# Changes to a nanobody against an archaeal response regulator

The target is a response regulator from a Nitrososphaerota archaeon.

Target sequence: MEENGSLKTMIVDDEEDNLSLYKDYLSSKGHQVTSSLTANNIMDEYENTHPDITIIDYKLPGKDGIDAAIELLTKYPSAPILFVTAYDNLNKEILRNHIFENKHIDILLKPVKLIKIETCMFNLVYKDKDSIIPHLRN

Starting nanobody, numbered sequentially along the chain: QVQLVESGGGLVQSGDSLRLSCTASGRTSDIRLMGWYRQAPGKRRELVADIDTRGNPDYADSVKGRFTISRDNTKDTVYLQMNSLKPEDTAVYYCNAGALPFIRQYWGKGTQVTVSS

Folding the sequences together gives this model.
């Protein structure tokens, strides 16, 4: 609806072409985007930029996306995190790990359309994040 | 909103086979992982097997080679074929479905499997 606003978005992906593509698209939609090729300083970057949402790949050099997410969620349990990755086994790793229970997480498998990324960003940020139960559908 | 309905439990003798099934209904498009956990009296609930949306299964070491998890072509039903049952397999078996976004877990009511010697 018309109530979705611009978001402060942090993006971590080790491929410069991916970062440029996501940043250009999301900035054209009015989002404020910061980006990094690594997650090695993820907590410092998070605290310096105060993003509304973090978009992160799993396969990263150094600290991977799961380790980065655990670090963020340990201090900021409500932080919205969207994984955008080619690693198709990530759903198992996230859903089997009790640390991620009740966290604001979604996973998109590459290749993904850019508009889908924005839609998932809005779902994670604007959906009822006080809800412990998923949406009622009746 | 996902409901899980289990069937197939029962009383069998050591060496017998059973097949459990679990059908999901509701918002099943959000489900990313389905599987089976079990809990024996006085024990913690443990993963038995699970299977992702691509059909890739995983098994606990204790059941590998004896149990097979499979997924219906409709993607809303999973089966656990349990061969060569042993008394130590006696437990309540629970269907589990994991969904995204917002990391949601759904559990069936459980079905008793009892293996007598």

All structures and binding effects described here are computed predictions, not measurements.

Trial 1. Phe102Leu, in the binder's CDR3, ranks about level with the starting design. Leucine keeps the packing against target His104 and adds target Asn102, but no longer reaches target Leu124 or Lys127. The backbone hydrogen bond to target Ile105 passes to binder Pro101, and binder Ile103 gains backbone bonds, which may compensate. The starting design remains the parent, the best design so far, which is replaced only when a trial ranks higher.

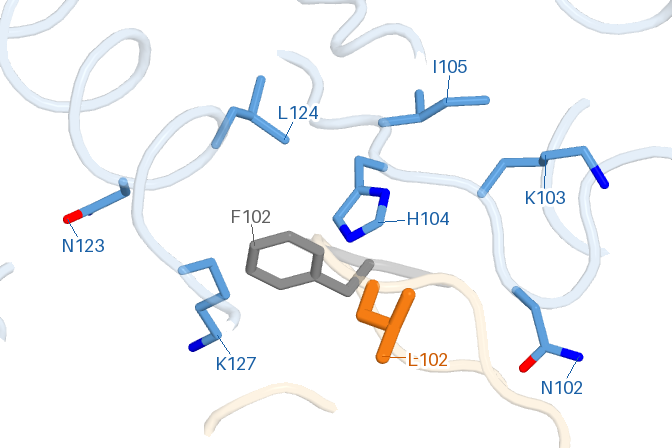
Phe102Leu, with the old side chain in gray, the new one in orange, and target residues including His104, Leu124 and Lys127 in blue. Throughout, dashed lines are the polar contacts of just the one model drawn; the discussion ignores those that don't recur across predictions.

Trial 2. Gly98Ser and Phe102Tyr, both in CDR3, together leave the rank essentially unchanged. Serine rests against target Leu95, which glycine only grazed. Tyrosine retains the contacts with target His104 and Ile105, and trades packing on target Leu124 and Lys127 for hydrogen bonds to the target backbone at Asn102 and Lys127.

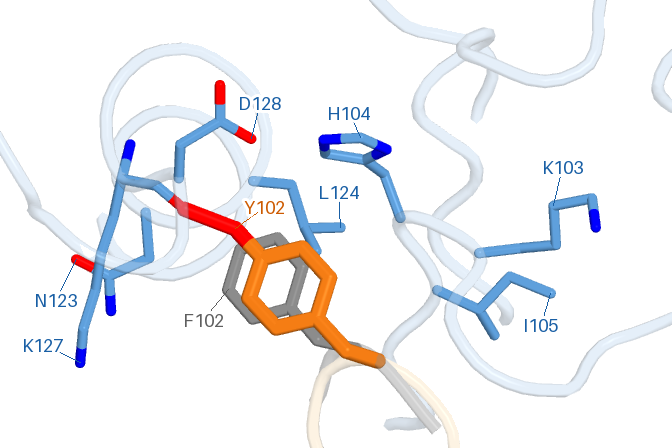
Phe102Tyr beside target His104, Ile105, Leu124 and Lys127.

Trial 3. Asp50Arg ranks far lower than the parent. This CDR2 aspartate forms a salt bridge with target Arg96, whereas the arginine variant cannot be placed reliably on the target. The likely cause is repulsion between positive charges where there had been attraction.

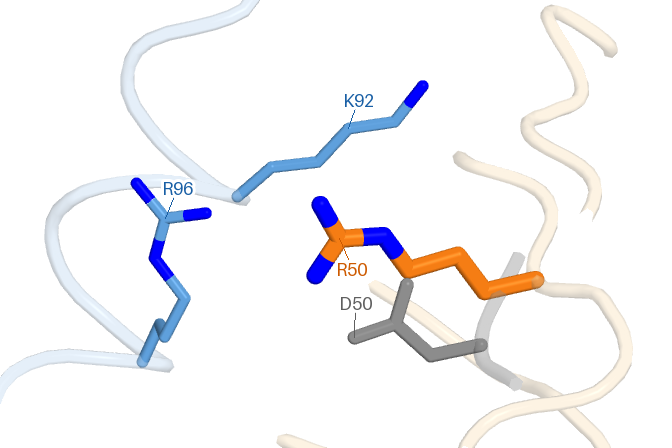
Asp50Arg with target Lys92 and Arg96.

Trial 4. With Leu33Thr in CDR1 and Arg104Lys in CDR3, the design ranks lower. Threonine lies against target Lys92 and Leu95, as leucine did, and neither residue at binder position 104 makes a lasting target contact. A smaller, more polar side chain may cover target Leu95 less well, although this trial does not separate the changes.

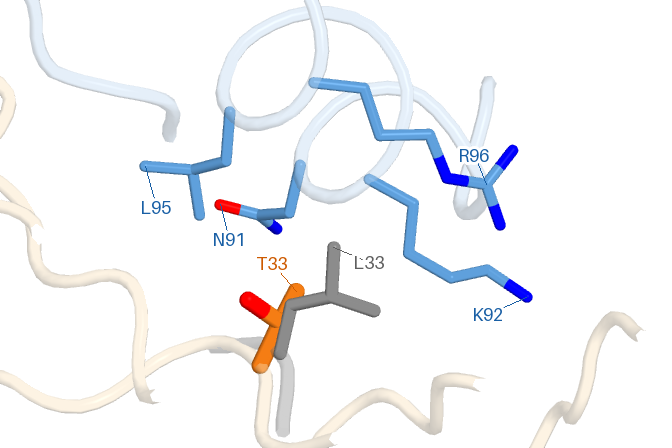
Leu33Thr near target Asn91, Lys92, Leu95 and Arg96.

Trial 5. Leu33Asn ranks lower than the parent. Asparagine still meets target Lys92 and Leu95, but neighboring binder Arg32 loses its hydrogen bond and packing with target Asn91. A polar amide is probably a poorer match than leucine for the hydrocarbon surfaces on this target helix.

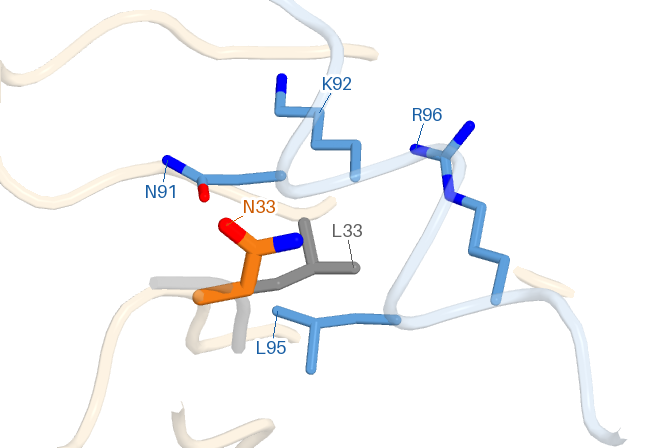
Leu33Asn alongside target Asn91, Lys92 and Leu95.

Trial 6. Arg104Val makes no appreciable difference to the rank. Valine touches target Lys129, where arginine had no consistent partner, and binder Gln105 gains contact with target Glu101. These additions bring no evident benefit, and the change is not kept.

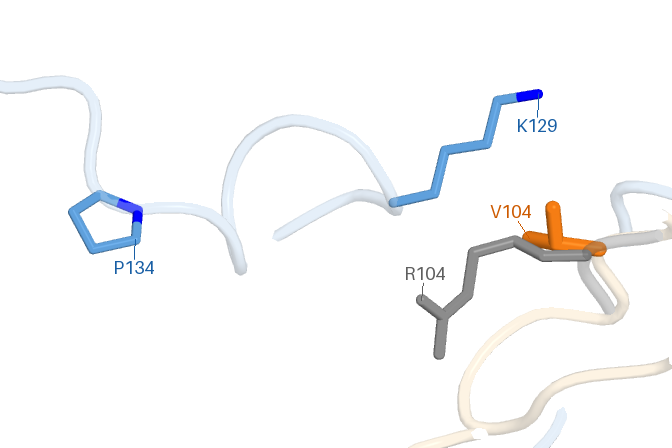
Arg104Val with target Lys129 and Pro134.

Trial 7. The Gly98Trp variant ranks on a par with the parent. The large indole lies against target Leu95 and Glu101, and binder Arg27 reaches target Ile132 and Pro134. Meanwhile binder Arg32 lets go of target Asn91, and binder Asp58 stops packing against target Arg96, so gains and losses may cancel.

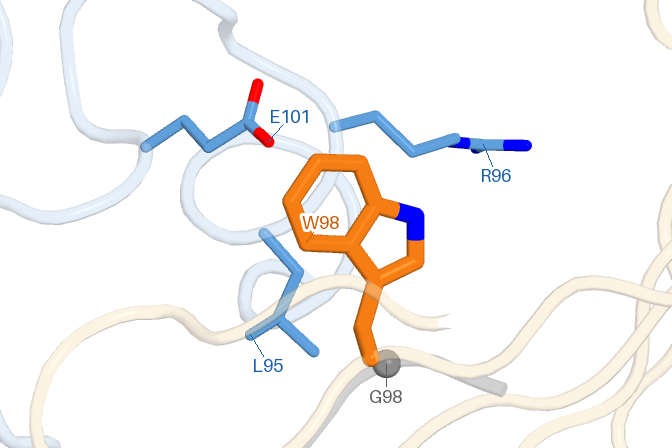
Gly98Trp beside target Leu95, Arg96 and Glu101.

Trial 8. Combining Arg32Tyr in CDR1 with Ile103Arg in CDR3 lowers the rank. Tyrosine contacts target Asn91 and Arg137, but gives up the salt bridge to target Asp106 and the hydrogen bonds to target Asn91 and Ile107. Binder Arg103 keeps much of isoleucine's packing and hydrogen-bonds to the target backbone at Ile94, Leu95 and Asn97. It also brings a charge beside nonpolar target Leu95 and Phe100, which may be costly, but either change could be responsible.

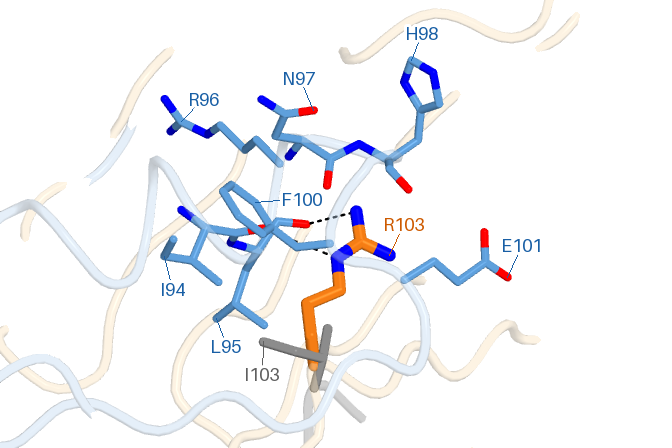
Ile103Arg among target Ile94, Leu95, Asn97, Phe100 and Glu101.

Trial 9. Leu33Phe ranks far lower. Leucine fitted against target Lys92 and Leu95, but phenylalanine yields no dependable model of the complex, perhaps because the rigid ring is too bulky. Together with the threonine and asparagine variants, this suggests that both size and nonpolar character matter here.

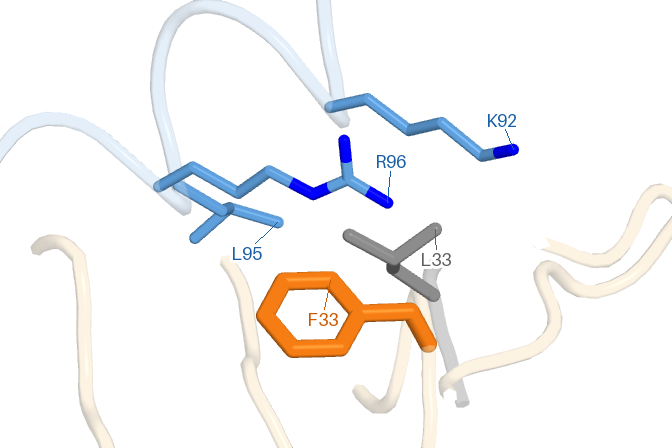
Leu33Phe with target Lys92, Leu95 and Arg96.

Trial 10. The CDR2 pair Asp50His and Pro57Ile ranks lower than the parent. Histidine touches target Arg96 without the salt bridge, while binder position 57 only brushes target Lys92 before and after. Binder Asp52 and Asn56 also lose contacts with that lysine. Loss of the negative charge is a plausible cause, consistent with Asp50Arg, though Pro57Ile may contribute.

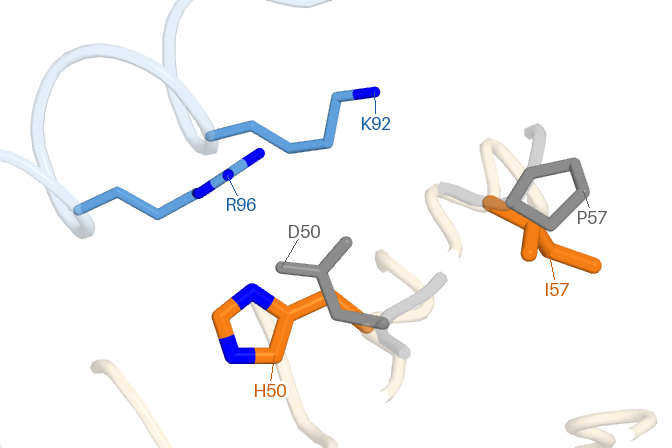
Asp50His and Pro57Ile near target Lys92 and Arg96.

Trial 11. Arg32Lys ranks higher and becomes the new parent. Arginine made a salt bridge to target Asp106 and hydrogen bonds to target Asn91 and Ile107, whereas lysine merely skims target Asn91 and Leu95. In CDR3, Ile103 gains a backbone bond to target Asn102, Gln105 meets target Glu101, and Leu100 leaves target Leu95. The same gains accompanied Arg104Val without benefit, so the contacts do not explain the improvement.

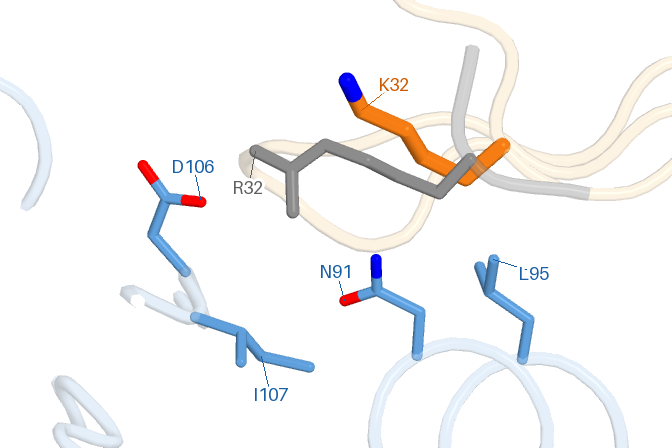
Arg32Lys with target Asn91, Leu95, Asp106 and Ile107.

Trial 12. Adding Gly55Leu to the Lys32 parent leaves the rank about where it was. Neither residue engages the target steadily from this CDR2 position, and the change is dropped.

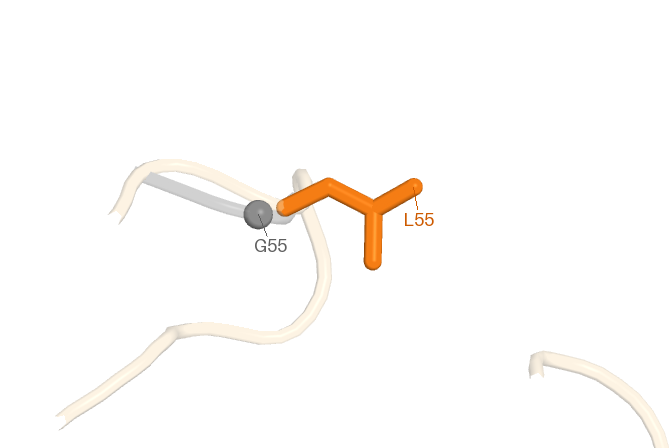
Gly55Leu, with no target residue near enough to be drawn.

Trial 13. With Phe102Glu, the design ranks far lower. In this parent, the ring lies against target His104, Leu124, Lys127, Asp128 and Lys129. Glutamate keeps the backbone bond to target Ile105 and hydrogen-bonds to target His104, but loses that packing and sits close to target Asp130. Since leucine and tyrosine were tolerated in the earlier parent despite reduced packing, charge repulsion probably contributes.

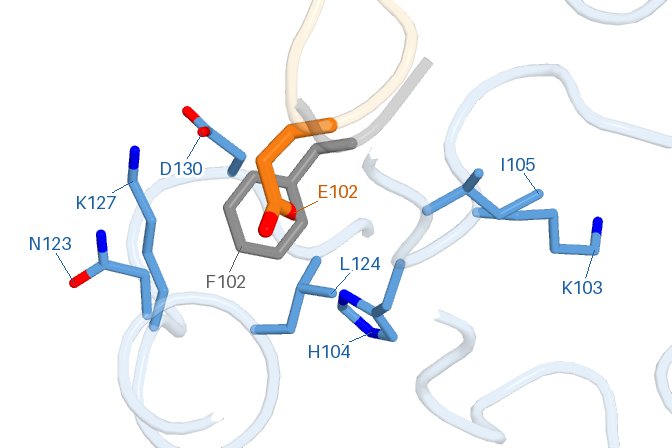
Phe102Glu beside target His104, Ile105, Leu124 and Asp130.

Trial 14. Leu100Ile and Ile103Gly together rank higher, and both CDR3 changes are carried forward. Binder Ile100 extends leucine's contact with target Ile107 to target Leu95 and Asp106. Glycine surrenders all the packing at position 103 but keeps the backbone bond to target Asn102. Binder Phe102 leaves target Asp128 and gains backbone bonds to target Asn102 and Lys103. Broader packing at 100 or a more flexible backbone at 103 could help, but neither change is tested alone.

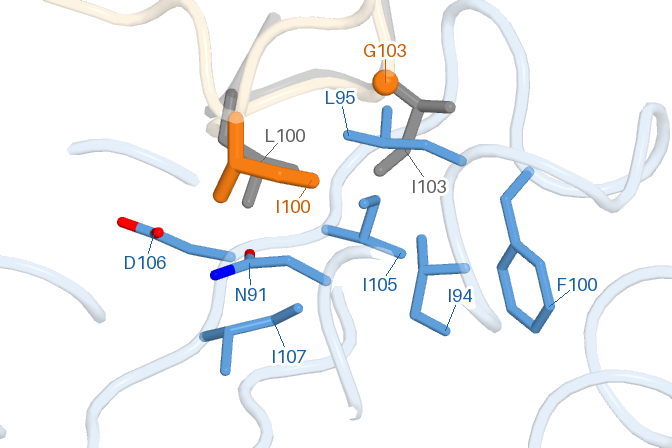
Leu100Ile and Ile103Gly with target Leu95, Phe100, Ile105, Asp106 and Ile107.

Trial 15. Gly98Ala ranks lower than the updated parent and is not kept. The added methyl group meets target Leu95, and binder Phe102 gains contact with target Lys127, neither of which accounts for the decline. Serine and tryptophan were tolerated in the starting design, so size alone is an unlikely cause. The altered CDR3 may depend more on glycine here.

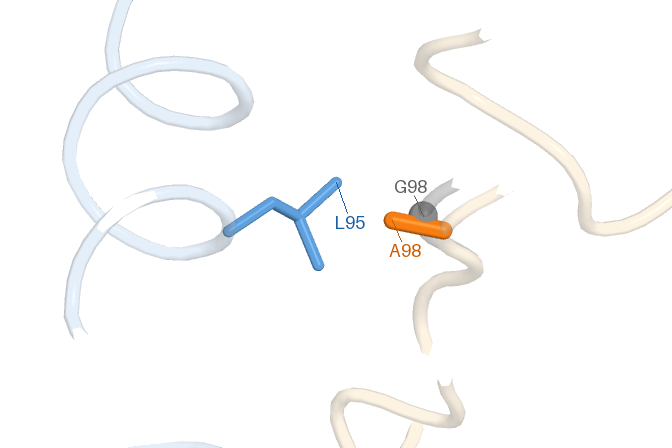
Gly98Ala next to target Leu95.

The best design comes from trial 14 and carries Arg32Lys, Leu100Ile and Ile103Gly. It ranks far higher than the starting nanobody, and its interface is predicted with confidence.

Final sequence: QVQLVESGGGLVQSGDSLRLSCTASGRTSDIKLMGWYRQAPGKRRELVADIDTRGNPDYADSVKGRFTISRDNTKDTVYLQMNSLKPEDTAVYYCNAGAIPFGRQYWGKGTQVTVSS

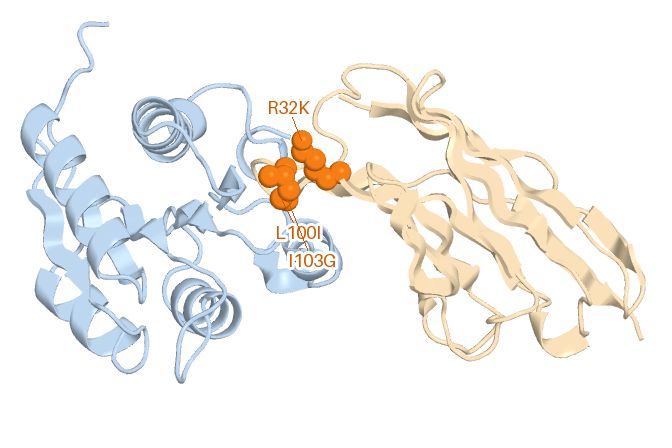
The whole final complex, with the target in pale blue, the binder in pale orange, and side chains that differ from the start as orange spheres.

The predictions favor a binder whose CDR2 complements the charges on and near the target helix: acidic Asp50, Asp52 and Asp58 facing target Lys92 and Arg96, and basic Arg54 facing target Asp88. Of these binder positions, only 50 was varied. In CDR1 they favor a medium-sized nonpolar leucine at 33, against target Lys92 and Leu95, and lysine over arginine at 32.

In CDR3 they favor backbone hydrogen bonds to target Asn102, Lys103 and Ile105, with a sizeable uncharged side chain at binder position 102 against target His104. Isoleucine at binder position 100, covering target Leu95 and Ile107, is favored in combination with glycine at 103. In the binder, the predictions argue against removing or reversing the charge at 50, polar or aromatic residues at 33, a negative charge at 102, and alanine at 98 in the final loop.